A binder for this site on the SKP1-like protein faces a surface of mixed chemistry. Aliphatic and aromatic side chains from several helices lie beside amides and charged groups, and any partner must displace water from the former while accommodating the latter.

The target sequence is: MATKVKLMSSDAQMFEVDEDVAFQSQTVKNLVEDAGTEDAIPLPNVSGRILAKVIEYSKYHVEAEKKGADDKPTKTEDDVKRWDDEFVKVDQATLFDLILAANYLNIKGLLDLTCQTVAQMIKGKTPEEIRKTFNIKNDFTPEEEEEVRRENQWAFD

The starting design, a helical minibinder of 74 residues, is: SRERYDRVLERLRRENPGAEALFIVLVRYYKDEAEEYGPERGLREFREALREYGHLFPLPPEELERAFEEILYQ

All structures here are computed, and every outcome is a calculated assessment of the interface rather than a measurement. In the starting model, the binder's second helix lies along target residues from F96 to I136, its first helix reaches target N103, and its third meets the region around target P127. The variants form a ranked series in which each step modifies the running best, and substitutions are carried forward only when the variant outranks it.

The first step combines V25L and E62H. Binder V25, in the second helix, rests against target C115, V118 and A119, while E62, in the fourth, only grazes target E151. The variant ranks about level with the start, which remains the running best. L25 keeps only the contact with C115 and H62 has no steady partner, so the longer aliphatic side chain appears to add no useful packing.

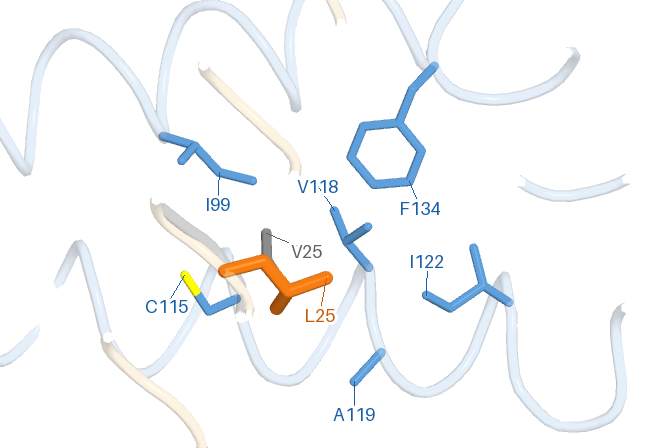
V25L is shown with the old side chain in gray, the new one in orange and target residues, including C115, V118 and A119, in blue. These views use one predicted model apiece and draw its polar contacts as dashes; the text follows the consensus of the predictions, so the two can differ.

The next step pairs R2H with Y53E. Near the binder's amino terminus, R2 brushes target N103, and in the third helix Y53 lies against target P127 and I130. Computed binding is essentially unchanged. H2 makes no lasting contact and E53 only skims P127, which suggests that the tyrosine ring contributes little on balance.

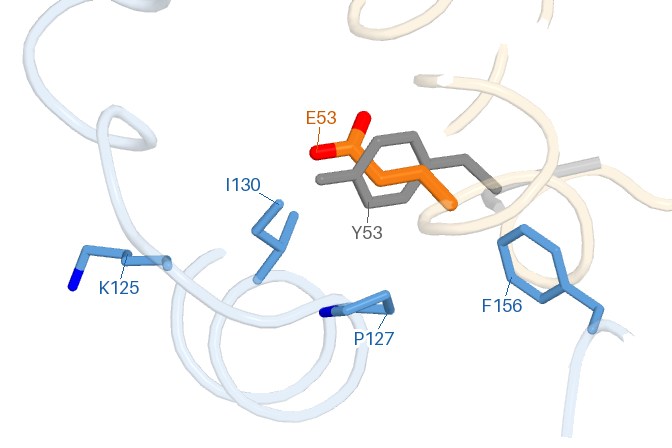
Y53E is shown with target K125, P127, I130 and F156.

L9R replaces a leucine of the first helix that is only just within reach of target N103. The substitution is disfavored by the calculation. R9 has the same marginal contact, so the interface does not explain the result.

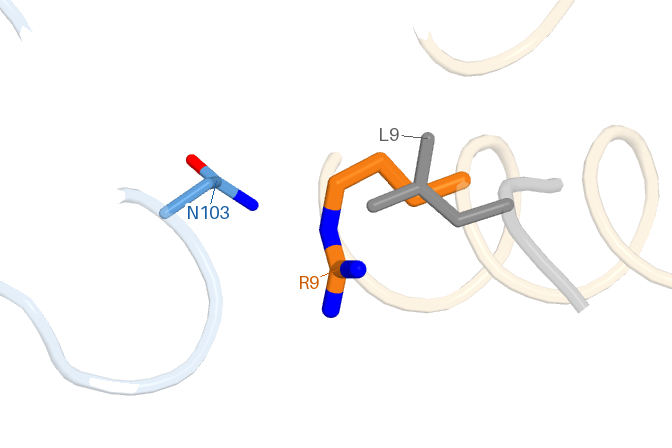
L9R is shown beside target N103.

L22N alters a residue of the second helix that nestles among target I130, F134 and I136. The modelled interaction gets much weaker. N22 still touches F134 and forms a hydrogen bond to its backbone, but it loses both isoleucines and the binder shifts on the target. An amide is costly to strip of water, and the new hydrogen bond probably cannot repay that cost together with the lost hydrophobic packing.

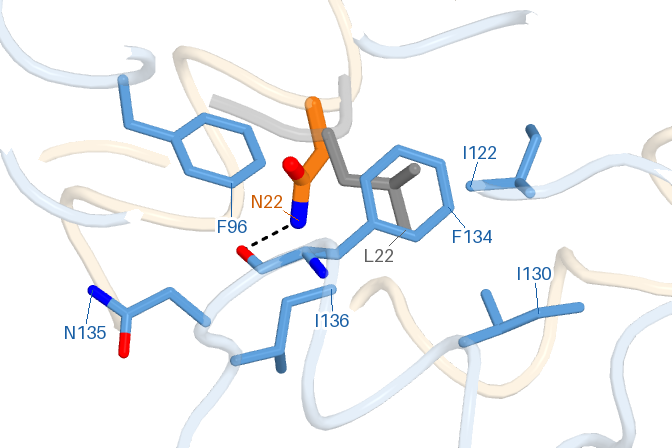
L22N is shown among target residues including I130, F134 and I136.

Further along the second helix, D32I replaces an aspartate that sits close to the likewise negative target D112. This variant scores above the start and becomes the running best. I32 packs against target Q116. Relief of charge repulsion is a likely reason for the gain, with a possible contribution from the new contact.

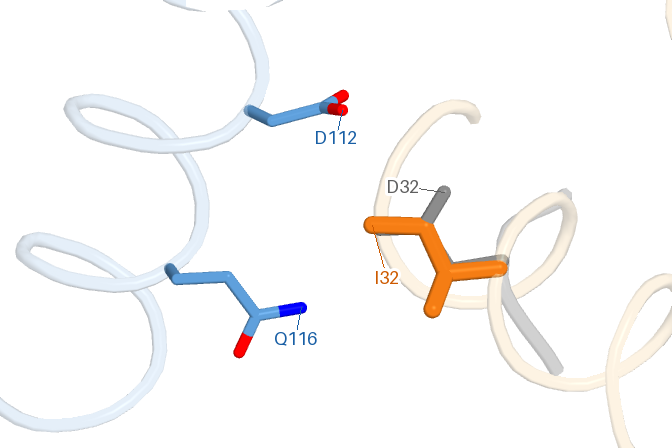
D32I is shown with target D112 and Q116.

On this background, E62S changes a glutamate that has no steady contact with the target. The ranking hardly moves, and the substitution is not kept. S62 lightly touches target E151 and a few contacts rearrange elsewhere, as might be expected of a position at the rim of the interface.

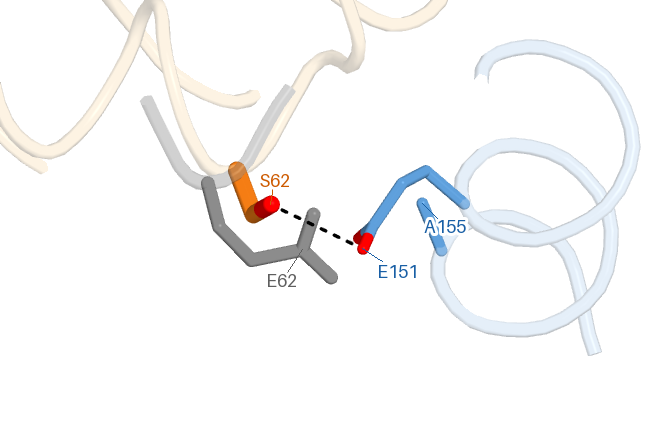
E62S is shown near target E151 and A155.

L22S and L56Y are then made together. Binder L22 contacts target I130, F134 and I136, and L56, in the third helix, contacts target I130 and R131. Computed binding goes down sharply. S22 retains only F134, Y56 lies against P127, R131 and I136, and binder A19, A21 and V25 each lose packing. The result with L22N suggests that a small polar residue at position 22 accounts for much of the loss, although the tyrosine's share cannot be separated.

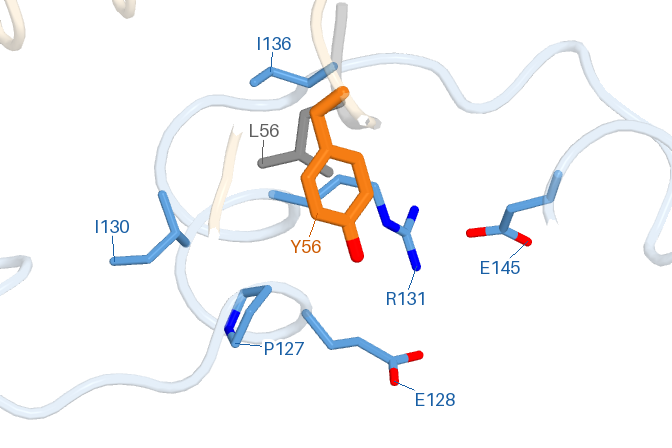
L56Y is shown with target residues including P127, I130, R131 and I136.

Y5H exchanges the tyrosine through which the first helix hydrogen bonds to target N103. The variant ranks worse than the running best. H5 has no stable contact with the target, probably because the shorter side chain cannot span the distance to the amide.

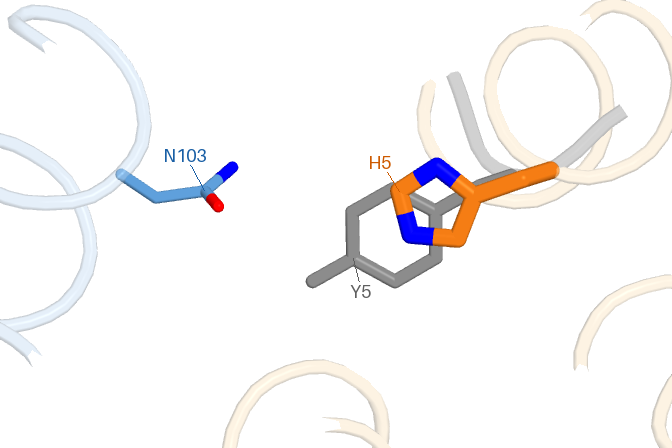
Y5H is shown next to target N103.

In the following step, E20L accompanies H55D. Binder E20, in the second helix, leans on target L100, and H55, in the third, on target P127 and R149. The pair scores below the running best. L20 preserves the contact with L100, whereas D55 only grazes P127 and R131, and the hydrogen bond from binder N16 to the backbone of target K137 disappears. Looser packing around position 55 may contribute, but neither substitution is tested alone.

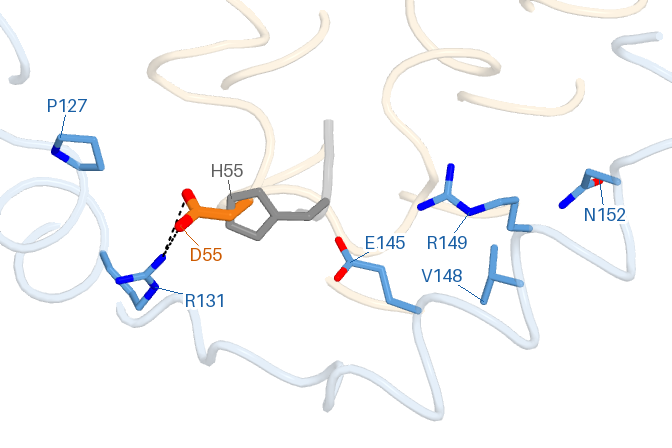
H55D is shown with target residues including P127, R131 and R149.

L22Q with E62D changes both the leucine held by target I130, F134 and I136 and a glutamate without a regular partner. The calculation strongly disfavors the combination. Q22 reaches F134 and I136 but not I130, and D62 is in glancing contact with target W154 and A155. Asparagine, serine and glutamine at position 22 all give up I130, which points to a need for a hydrocarbon side chain that fills this space.

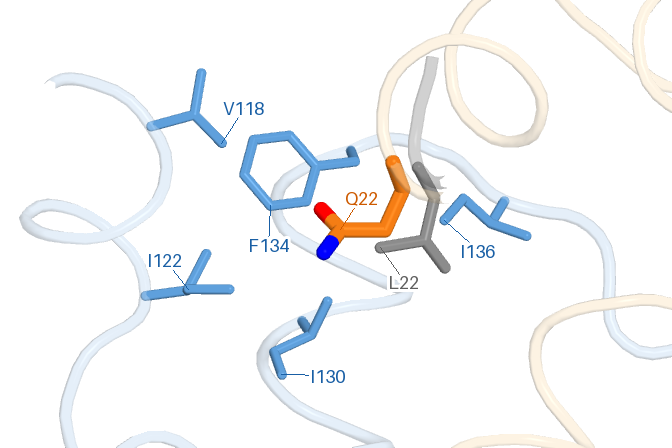
L22Q is shown among target V118, I122, I130, F134 and I136.

Y5R and E62R place arginines at the position that hydrogen bonds to target N103 and at the unengaged position in the fourth helix. The variant ranks far worse. R5 still hydrogen bonds to N103 and R62 gains packing against target W154, while binder A19 loses target I136. These contacts do not account for so large a loss, and they show that retaining a hydrogen bond need not preserve the ranking.

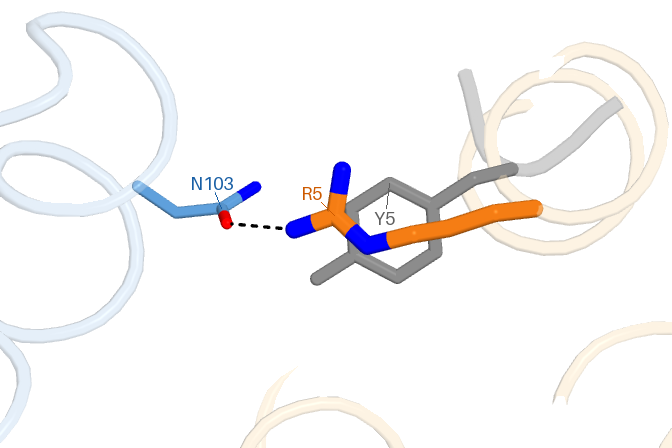
Y5R is shown with target N103.

I24W enlarges a residue of the second helix that sits against target I99 and N103. Computed binding goes down steeply. W24 keeps both partners and adds target L111 and C115, but binder Y5 loses its hydrogen bond to N103, and A19 and V25 lose packing. The indole seems too bulky for the space, gaining its own contacts by displacing those of other residues.

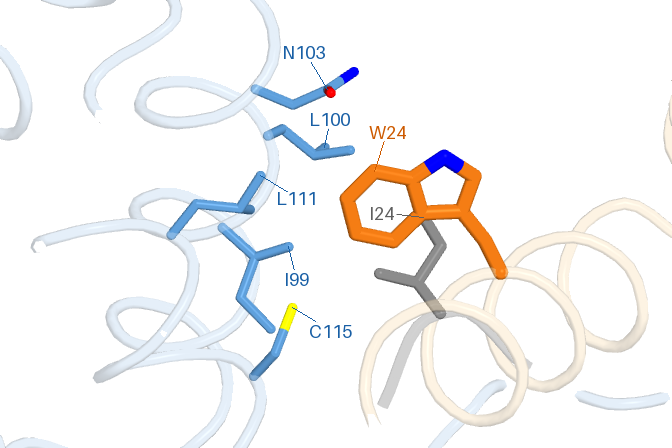
I24W is shown with target I99, L100, N103, L111 and C115.

One helical turn away, A21I enlarges an alanine that touches target F134. The modelled interaction gets much stronger, and A21I joins D32I in the running best. I21 contacts target F96 and L100 as well as F134. The branched side chain probably fills a hydrophobic hollow that a methyl group leaves partly empty.

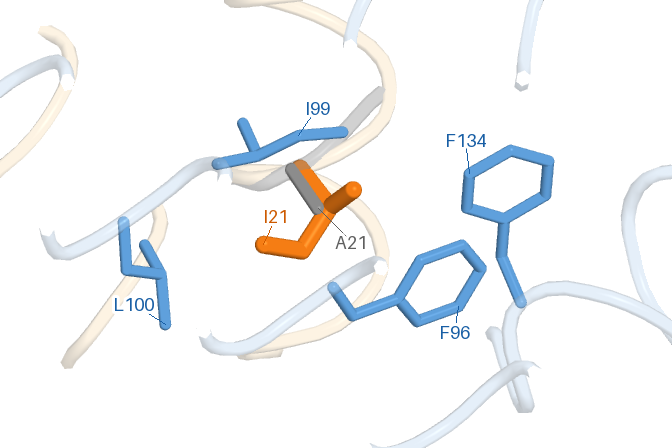
A21I is shown with target F96, I99, L100 and F134.

P61S replaces a proline of the fourth helix that rests on target E151. The variant scores about the same, so proline stays. S61 hydrogen bonds to target N152 through both backbone and side chain and touches F156, while binder R51 loses its hydrogen bond to the F156 backbone. The new bonds may do little more than replace that one and others made with water.

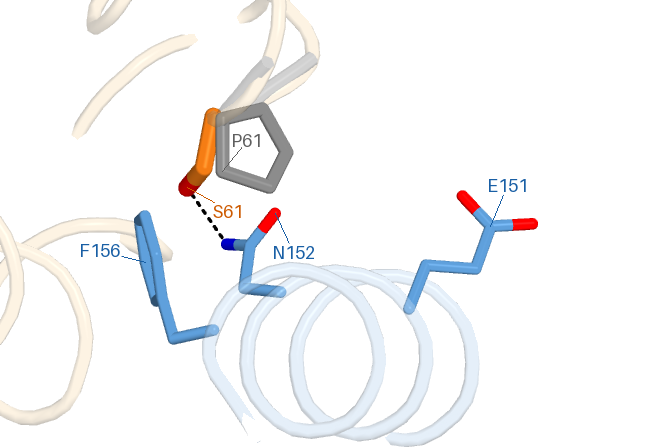
P61S is shown with target E151, N152 and F156.

I24R is next combined with H55P. Binder I24 lies against target I99 and N103, and H55 against target P127. This design scores far below the running best. R24 hydrogen bonds to N103 but leaves I99, binder Y5 loses its own bond to N103, and P55 meets target V148 instead of P127. Arginine may crowd this region as tryptophan appears to, and proline may distort the third helix, but the two effects are not resolved.

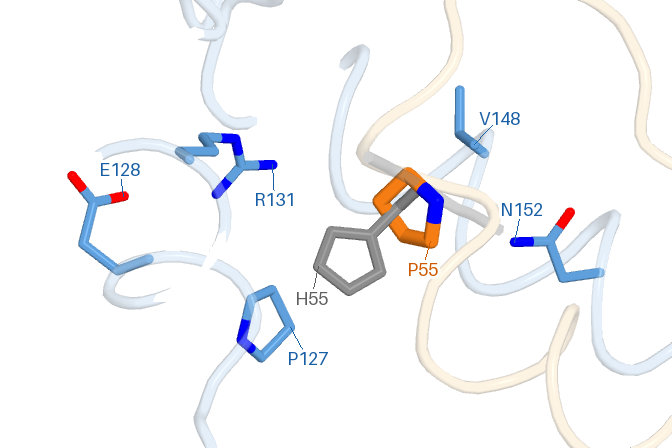
H55P is shown with target residues including P127 and V148.

Another step introduces R28N and Y53L. In the second helix, R28 packs against target L111, D112 and C115 and forms a salt bridge with D112, while lying near the positive target K108. Binder Y53 covers target P127 and I130. The pair is favored by the calculation, and both substitutions enter the running best. N28 keeps L111 and C115 and hydrogen bonds to D112, and L53 keeps both of the tyrosine's partners. A neutral amide may suit a position between opposite charges, although binder K31 now approaches K108 and the gain cannot be assigned to either substitution alone.

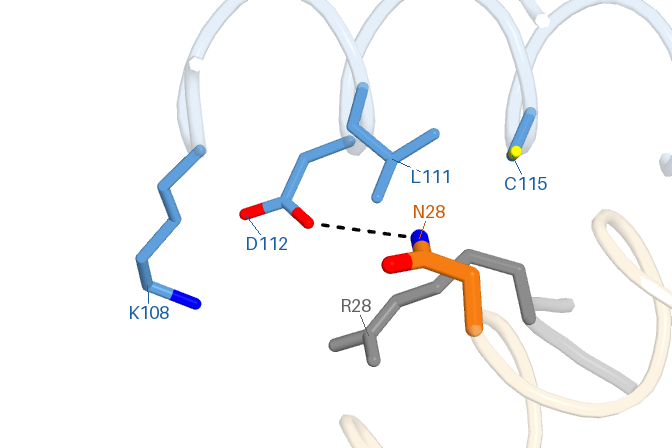
R28N is shown with target K108, L111, D112 and C115.

N16Y and I24R alter a loop residue that touches target I136 and the isoleucine beside target I99 and N103. The modelled interaction becomes far weaker. Y16 lies against target K137 and D139 and hydrogen bonds to the latter. R24 again bonds to N103 and loses I99, while binder R2 and Y5 both lose their hydrogen bonds to N103. The recurrence of this pattern with a different companion substitution implicates the arginine, without isolating it.

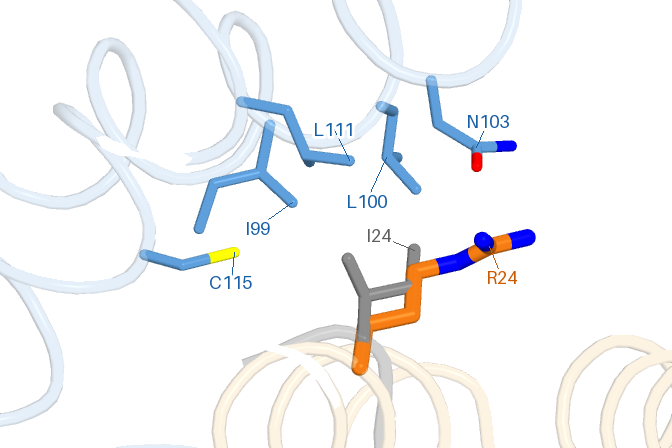
I24R is shown with target residues including I99 and N103.

I32K puts a positive charge where isoleucine contacts target D112 and Q116. Computed binding holds steady, and I32 is retained. K32 forms a salt bridge with D112 but also comes near target K108, so attraction and repulsion may offset each other. Since lysine and isoleucine perform alike, the earlier gain at this position probably owes most to removal of the aspartate's charge.

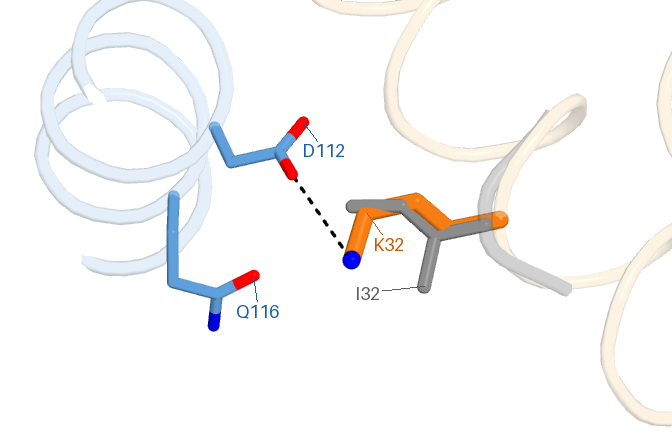
I32K is shown beside target D112 and Q116.

I21Y is paired with L56A. Binder I21 sits among target F96, L100 and F134, and L56 against target I130 and R131. The variant ranks worse than the running best. Y21 has the same partners as isoleucine, whereas A56 touches target I136 in place of I130 and R131, and binder H55 loses target P127. Either a poorer fit of the phenol ring or reduced packing by the third helix could be responsible.

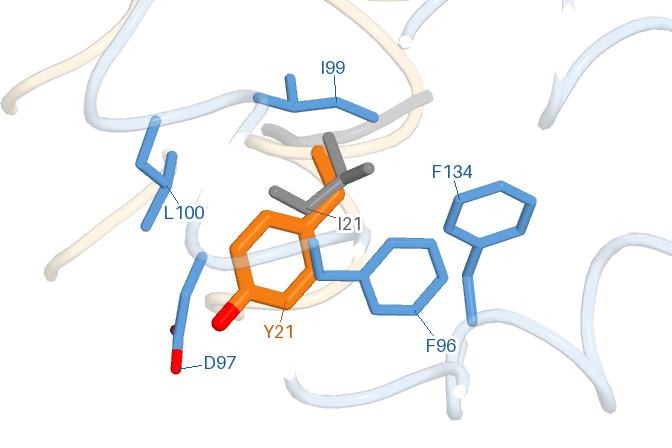
I21Y is shown with target residues including F96, L100 and F134.

The best design of the series carries A21I, R28N, D32I and Y53L. It ranks far better than the start, and its interface is predicted with confidence.

Its sequence is: SRERYDRVLERLRRENPGAEILFIVLVNYYKIEAEEYGPERGLREFREALRELGHLFPLPPEELERAFEEILYQ

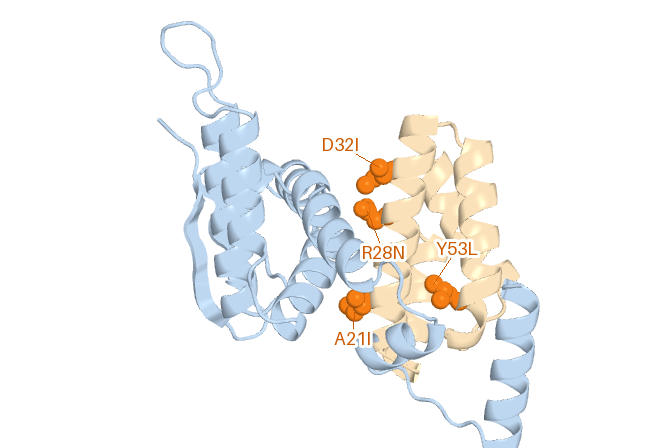
The whole final complex is shown with the target in pale blue, the binder in pale orange and the side chains that differ from the start as orange spheres.

Taken together, the predictions favor a binder whose second helix presents closely fitted aliphatic side chains. Isoleucine at position 21 suits the space among target F96, L100 and F134 much better than alanine does. Leucine is preferred at 22, against target I130 and F134, and isoleucine at 24, against target I99 and N103. Valine suffices at 25. Every variant with a polar residue at 22, or with tryptophan or arginine at 24, ranks far worse, even when the new side chain adds contacts.

Around this core, the calculation favors tyrosine at binder position 5, hydrogen bonded to target N103. Near target K108 and D112 it disfavors aspartate at 32, where isoleucine and lysine serve about equally, and it favors neutral asparagine at 28 when accompanied by leucine at 53. Binder L9 is best kept, and H55 and L56 are prudent choices against target P127, I130 and R131, although the evidence for these two comes only from paired substitutions. Serine at the peripheral positions 61 or 62 makes little difference. Predicted binding is thus best served by hydrophobic side chains matched to the available space, an undisturbed hydrogen bond to N103 and no negative charge facing D112.